# Fitting a nanobody to the helices of a MarR regulator

How does a binder grip a surface where greasy side chains sit beside acidic ones? It has to cover the hydrocarbon while giving nearby charges a partner or access to water. That is the problem posed by this site on a MarR family winged helix-turn-helix transcriptional regulator from Bacteroidales.

Target sequence: MDNEMISKMGFMMEQALGSMTSLLAAGFKAQGIDLPHSQYAVLRLLYTCNEPLTQIKIAEILKKDASAIKRTVDILERKGLVERKALNGRTNCVICTDKAFALKDAVTATANETLQMIFCDFTNEELKDFANILNRISESKNG

Starting nanobody: DVQLQASGGGSVQAGGSLRLSCVASQNIFSRGFGGWYRQVPGSQRERVALIGFYRSNYAGSVEGRFTISRDNAKNSIYLQMNNLKPEDSAVYYCRALAEGKYWGQGTQVTVSS

The two are predicted to dock like this:
Amino acid sequence: MDNEMISKMGFMMEQALGSMTSLLAAGFKAQGIDLPHSQYAVLRLLYTCNEPLTQIKIAEILKKDASAIKRTVDILERKGLVERKALNGRTNCVICTDKAFALKDAVTATANETLQMIFCDFTNEELKDFANILNRISESKNG
Amino acid sequence: DVQLQASGGGSVQAGGSLRLSCVASQNIFSRGFGGWYRQVPGSQRERVALIGFYRSNYAGSVEGRFTISRDNAKNSIYLQMNNLKPEDSAVYYCRALAEGKYWGQGTQVTVSS
């Protein structure tokens, strides 16, 4: 593997992610749902997680800095989609409101349709290999 | 068990229009995606357009010229092809993606310069 090929892989991943996030946001907008990707990413995590999550934990899972997550949660709170509740004396968790749960089916269906349109022409083996590579990249750590 | 029947192909001059139709033997397009794909000899079958519940998606080469649509009452999808170019010449296949993946027979589109 030469250095030029490795450099292209980083750019290719950035472009693929940009395309995917743009299609997701456009899908929400077409359904009248104002949900830019950063906000969708937080809501998706909250919809799928069985336990309350702190902002720090959300930032860890999404691989984003804590201040970016705080700003996203502030926006979602102003939209009435999340609220902060005390987990203990000094730590708050972020939970979905009834308004967010009322949107869950539409948000999930729109996102699933968009992703199915992106991936429907790949074989199951291609998708399995791709998922494995993505997981290995995501679990990489610097010593 | 689900059968898809495509029709509407033919020969036209460049700049012309054709409308392809695909009729399903069951009410499948109301429960999933419809799609049109095309293939020239010696090449892989390529996506032209998809229609889902909330949006349609097009190949860049046909965007603005082709329109996919669905009529659930007739168990049908359509492809309106405008401003046709010689490079649009291919066998066109309809597809359904629902509880299974189904292909129609091809219909030939030939565009003369």

Every structure and outcome here is a computed prediction, not a measurement. Numbering runs sequentially along each chain rather than by an antibody scheme.

At the start, the binder's CDR2 backbone hydrogen-bonds to target E113, its F33 and L50 rest on target M117, and its Y37, R47 and R95 meet target D121. Each trial edits the current lead, the best design so far.

## CDR2 and its neighbours

The first trial changes F to S at position 33, G to Y at 52, F to W at 53 and R to V at 55. Binder F33 covers target E113, Q116 and M117, G52 grazes the same helix, and the F53 and R55 backbones bond to E113. Does the model favour or disfavour these edits? It strongly disfavours them and finds no reliable pose. Lost aromatic packing or crowding at 52 could be responsible.

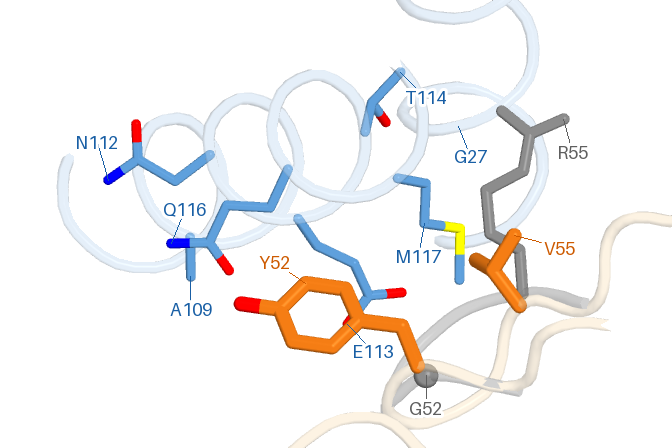
R to V at 55 and G to Y at 52 are overlaid on the earlier pose near target E113 and M117, with old side chains gray, new ones orange and target residues blue. Each close-up shows one of several predicted models, with close polar atoms joined by dashes; the description keeps to bonds found in a majority of the models.

Next come I to L at position 51, G to E at 52, R to M at 55 and R to K at 95. Binder I51 and G52 brush target M117, R55 lies against it, and R95 pairs with target D121. Is predicted binding better or worse? Far worse, with no convincing placement. One suspect is the new acid beside target E113.

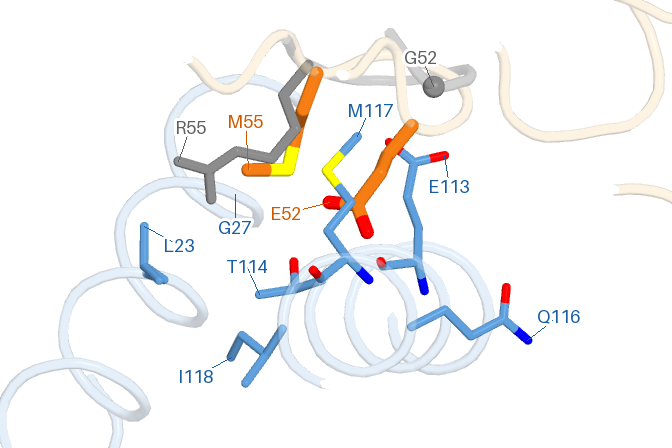
R to M at 55 and G to E at 52 are overlaid on the earlier pose near target L23, E113 and M117.

Take R to V at position 55 with N to D at 57. Both old residues touch target M117, N57 only faintly, and R55 bonds to the backbone of target L23. Does the pair reduce predicted affinity? No, affinity seems to increase, and this becomes the current lead. Binder V55 sits against target L23 and M117 and keeps the backbone bond to E113, while binder D57 also reaches L23. Valine plausibly suits this greasy patch, though either edit could be responsible.

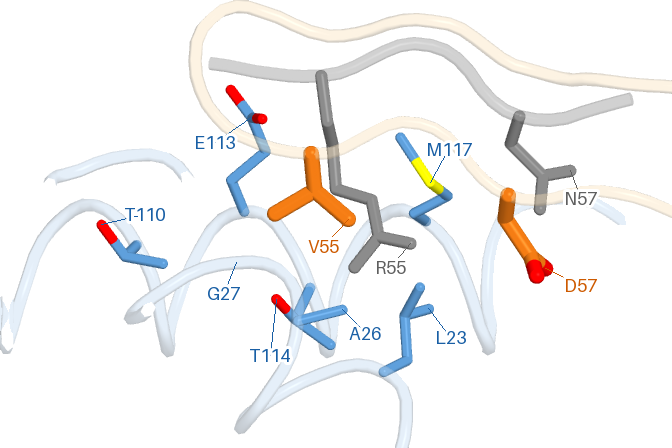
R to V at 55 and N to D at 57 appear with target L23, E113 and M117.

## CDR1

Now I changes to V at position 28, which has no lasting target contact. Is this variant expected to bind worse? No, about equally, and the edit is not kept. Valine makes no steady contact either, so the missing carbon probably matters little.

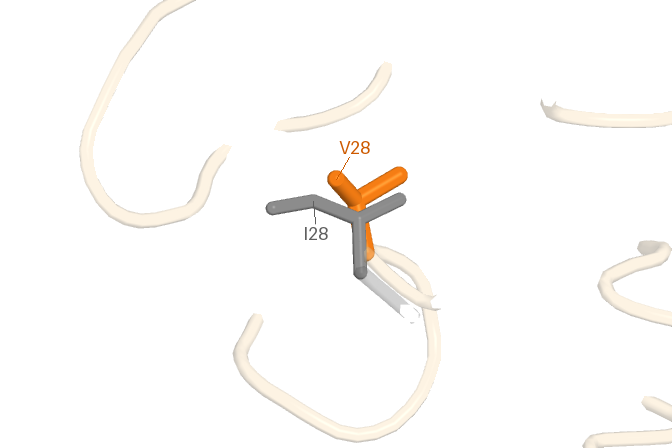
I to V at 28 has no target residue near enough to draw.

## Around the target's E113 and M117

This trial changes G to P at position 52 and Y to W at 54. Binder G52 skims target E113 and M117, while Y54 lies across target Q31, A109, T110 and E113. Does this reduce modelled affinity? Yes, sharply, leaving no trustworthy pose. Proline may distort the hydrogen-bonding loop, or tryptophan may not fit.

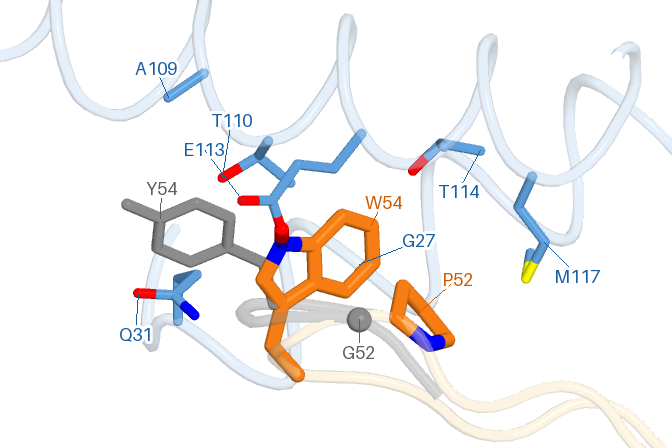
Y to W at 54 and G to P at 52 appear with target Q31, T110 and E113.

Consider F to M at position 33, L to A at 50, Y to I at 54 and R to T at 95. Binder F33 and L50 cover target M117, Y54 spans target Q31 and E113, and R95 pairs with target D121. Does the prediction favour or disfavour the set? It disfavours it. Binder M33, A50 and I54 still make contact, but target D121 loses its salt bridges to both arginines and gains one to binder K101. That exchange, or the smaller side chains, may explain the drop.

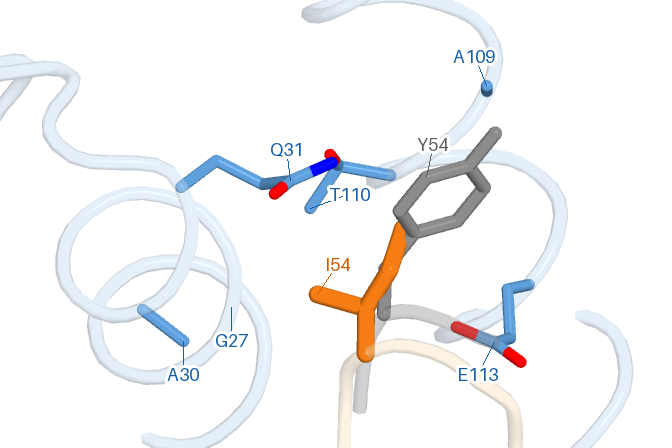
Y to I at 54 appears with target G27, Q31, T110 and E113.

Another trial changes I to L at position 51 and G to Y at 52, both lightly touching target M117. Should we expect better or worse binding? Much worse, and the model cannot settle on a pose. An aromatic ring probably needs more room than glycine leaves, although the leucine may contribute.

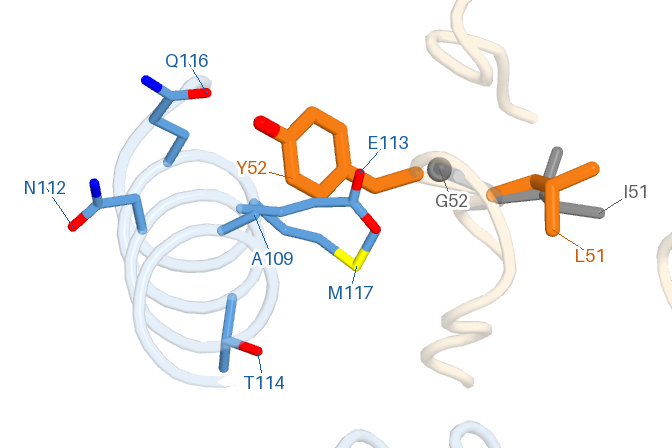
G to Y at 52 and I to L at 51 are overlaid on the earlier pose near target E113, Q116 and M117.

Next are L to Y at position 50 and R to S at 95, which contact target M117 and D121 respectively. Do they reduce computed affinity? Yes, it seems to fall steeply, and no dependable pose emerges. A likely reason is that one edit crowds the methionine while the other removes a salt bridge.

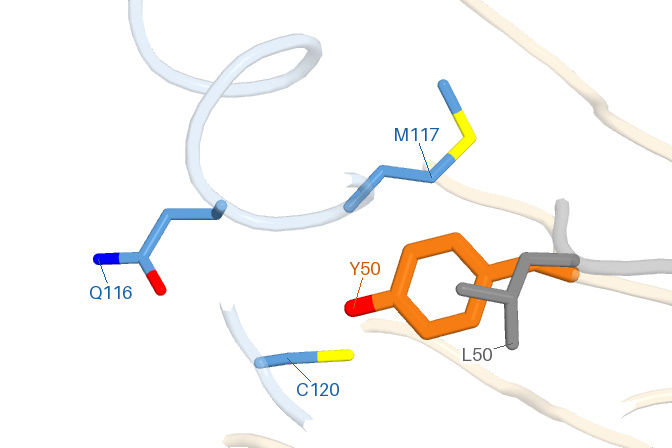
L to Y at 50 appears with target Q116, M117 and C120.

Now L becomes D at position 50 and S becomes P at 56. Binder L50 rests on target M117, and S56 grazes target L23. Is the variant predicted to bind worse? Yes, far worse, with no clear docking position. Aspartate is probably a poor partner for methionine, and proline may strain the loop.

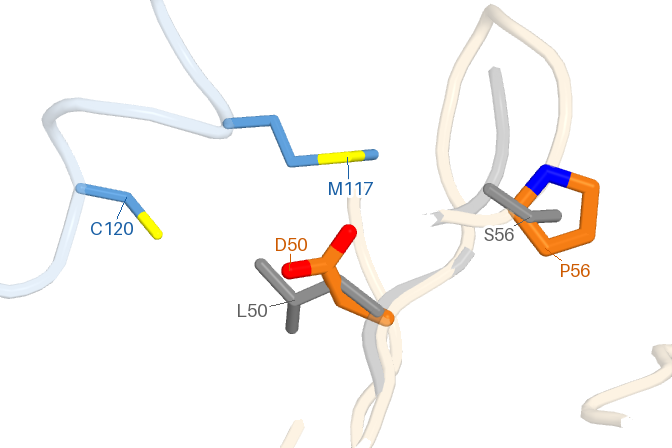
L to D at 50 and S to P at 56 are overlaid on the earlier pose near target M117 and C120.

Try L to F at position 50 and D to E at 57, which lie against target M117 and L23 respectively. Does this reduce predicted affinity? Yes, it does. Both contacts survive, and binder F50 even reaches target C120, so the contacts alone do not explain the loss.

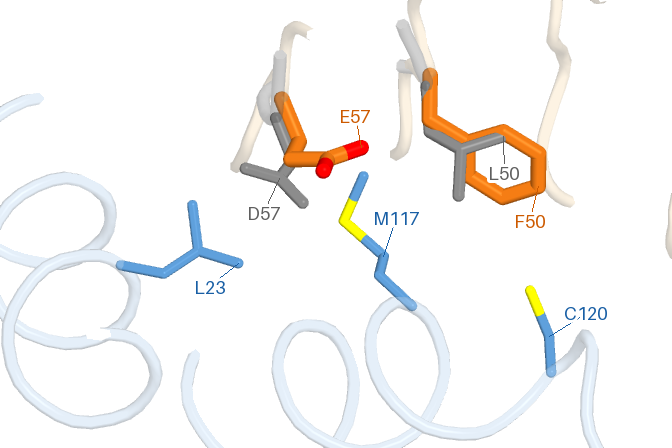
L to F at 50 and D to E at 57 appear with target L23, M117 and C120.

The next edit is F to N at position 53, which engages target E113 through a backbone hydrogen bond. Does it favour or disfavour modelled binding? It favours binding and joins the current lead. The bond persists, while binder F33 trades contact with target E113 for C120. Asparagine may suit the loop's shape better than a ring with no target surface to cover.

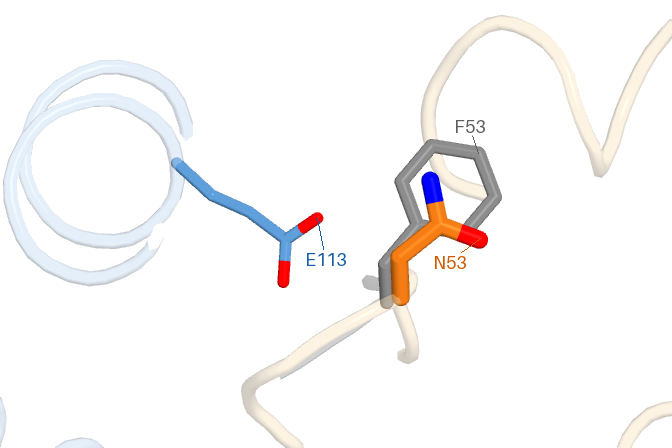
F to N at 53 appears with target E113.

## From CDR2 to CDR3 and the target's C120

This trial changes G to A at position 52, V to T at 55, D to W at 57 and K to R at 101. Binder V55 and D57 meet target L23, while G52 only skims target E113 and M117, and K101 target C120. Is computed binding better or worse? Worse. Binder A52 now presses on target E113, and T55 adds a hydrogen bond to it but leaves L23. Binder W57 touches target L23, R101 stays peripheral, and L97 loses target C120. The new bond may not repay the lost nonpolar contact.

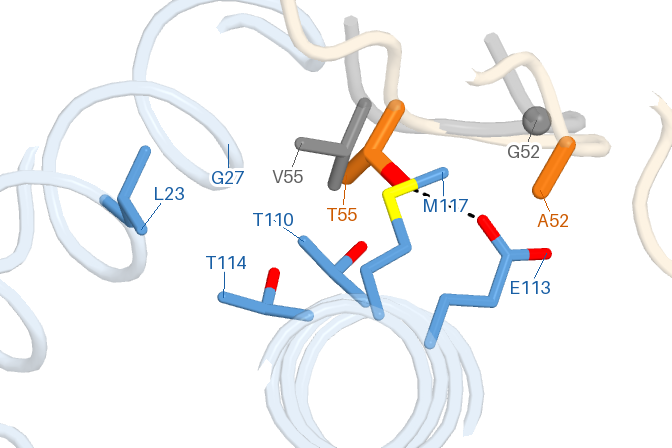
V to T at 55 and G to A at 52 appear with target L23, E113 and M117.

Take G to R at position 52 with L to P at 97. Binder G52 sits close to target E113 and M117, and L97 leans on target C120. Does the pair reduce predicted affinity? Yes, it seems to plunge, with no credible pose. Arginine could be too large despite the nearby acid, and proline could disrupt CDR3.

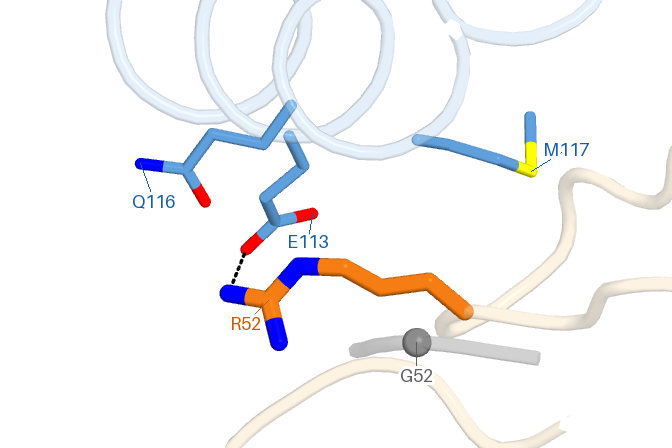
G to R at 52 appears with target E113, Q116 and M117.

Now V changes to G at position 55, where valine covers target L23 and M117. Is this variant expected to bind worse? Yes, much worse. The binder adopts a different pose, with its G55 bonding backbone to backbone with target A30. This single edit suggests that a side chain here holds the loop in place, through packing or reduced flexibility.

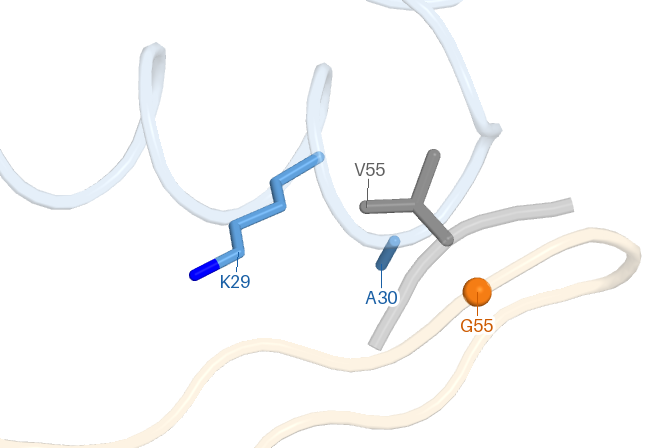
V to G at 55 appears near target K29 and A30, with the old binder overlaid on the new pose.

Consider V to L at position 55, D to N at 57, R to L at 95 and L to F at 97. The first two touch target L23, while binder R95 pairs with target D121 and L97 meets target C120. Do these edits reduce modelled affinity? No, it stays about level, and the current lead stands. Binder L55 spreads onto target G27, E113 and T114, F97 keeps target C120, and K101 bonds to that cysteine's backbone. These gains may offset the lost salt bridge at 95 and the looser contact at 57.

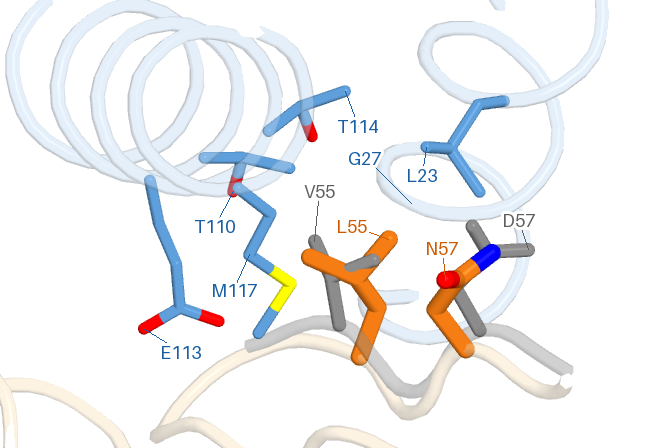
V to L at 55 and D to N at 57 appear with target L23, G27, T114 and M117.

Another trial changes I to V at position 28, S to I at 56, L to N at 97 and K to E at 101. Binder I28 has no steady contact, S56 brushes target L23, and L97 rests on target C120, which K101 grazes. Does the prediction favour or disfavour binding? It favours it, and all four edits are kept. None of the new side chains makes more than a light contact, but binder R95 now lies against target C120 and bonds to its backbone. The benefit may be indirect, with changed neighbours letting that arginine settle.

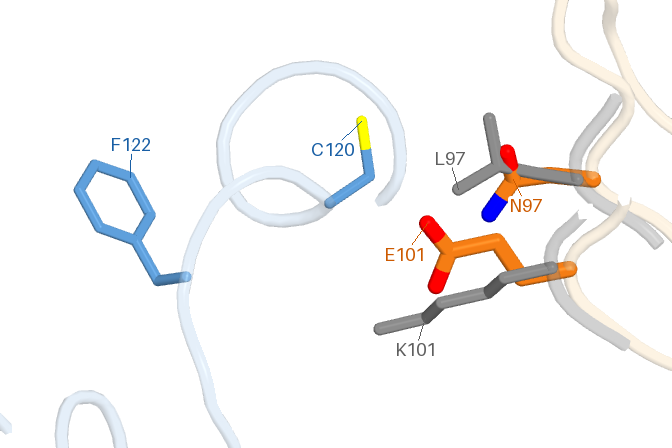
L to N at 97 and K to E at 101 appear with target C120 and F122.

## The whole interface

That variant is the best overall, with a confidently modelled interface and far better predicted binding than the start. It carries V28, N53, V55, I56, D57, N97 and E101.

Final nanobody: DVQLQASGGGSVQAGGSLRLSCVASQNVFSRGFGGWYRQVPGSQRERVALIGNYVIDYAGSVEGRFTISRDNAKNSIYLQMNNLKPEDSAVYYCRANAEGEYWGQGTQVTVSS

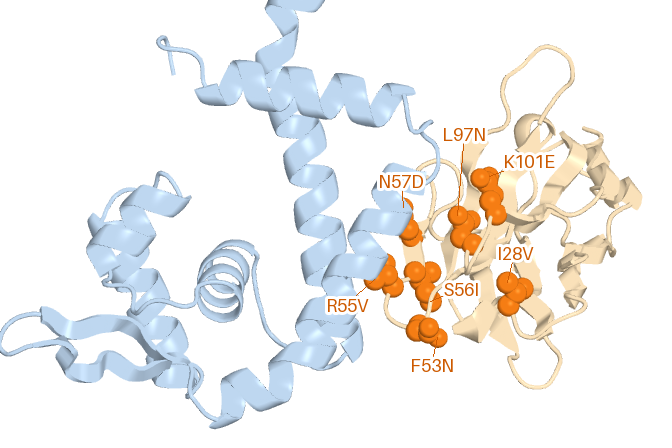
The final complex shows the target in pale blue and the binder in pale orange, with side chains that differ from the start as orange spheres.

The predictions favour a binder whose backbone at 53 to 55 hydrogen-bonds to target E113, with asparagine preferred to phenylalanine at 53. Nonpolar F33, L50 and V55 surround target M117, aromatic Y54 reaches target Q31, A109 and T110, and V55 and D57 cover target L23. Target D121 takes a hydrogen bond from binder Y37 and positive charge from R47 and R95, although one variant holds level without R95.

The predictions argue against glycine at binder position 55 and suggest keeping glycine at 52 and leucine at 50. Every variant replacing either of those two fares worse, though always alongside other edits. Overall, they favour a compact loop against the helix, moderately sized hydrocarbon at 50 and 55, and positive partners for the target's aspartate.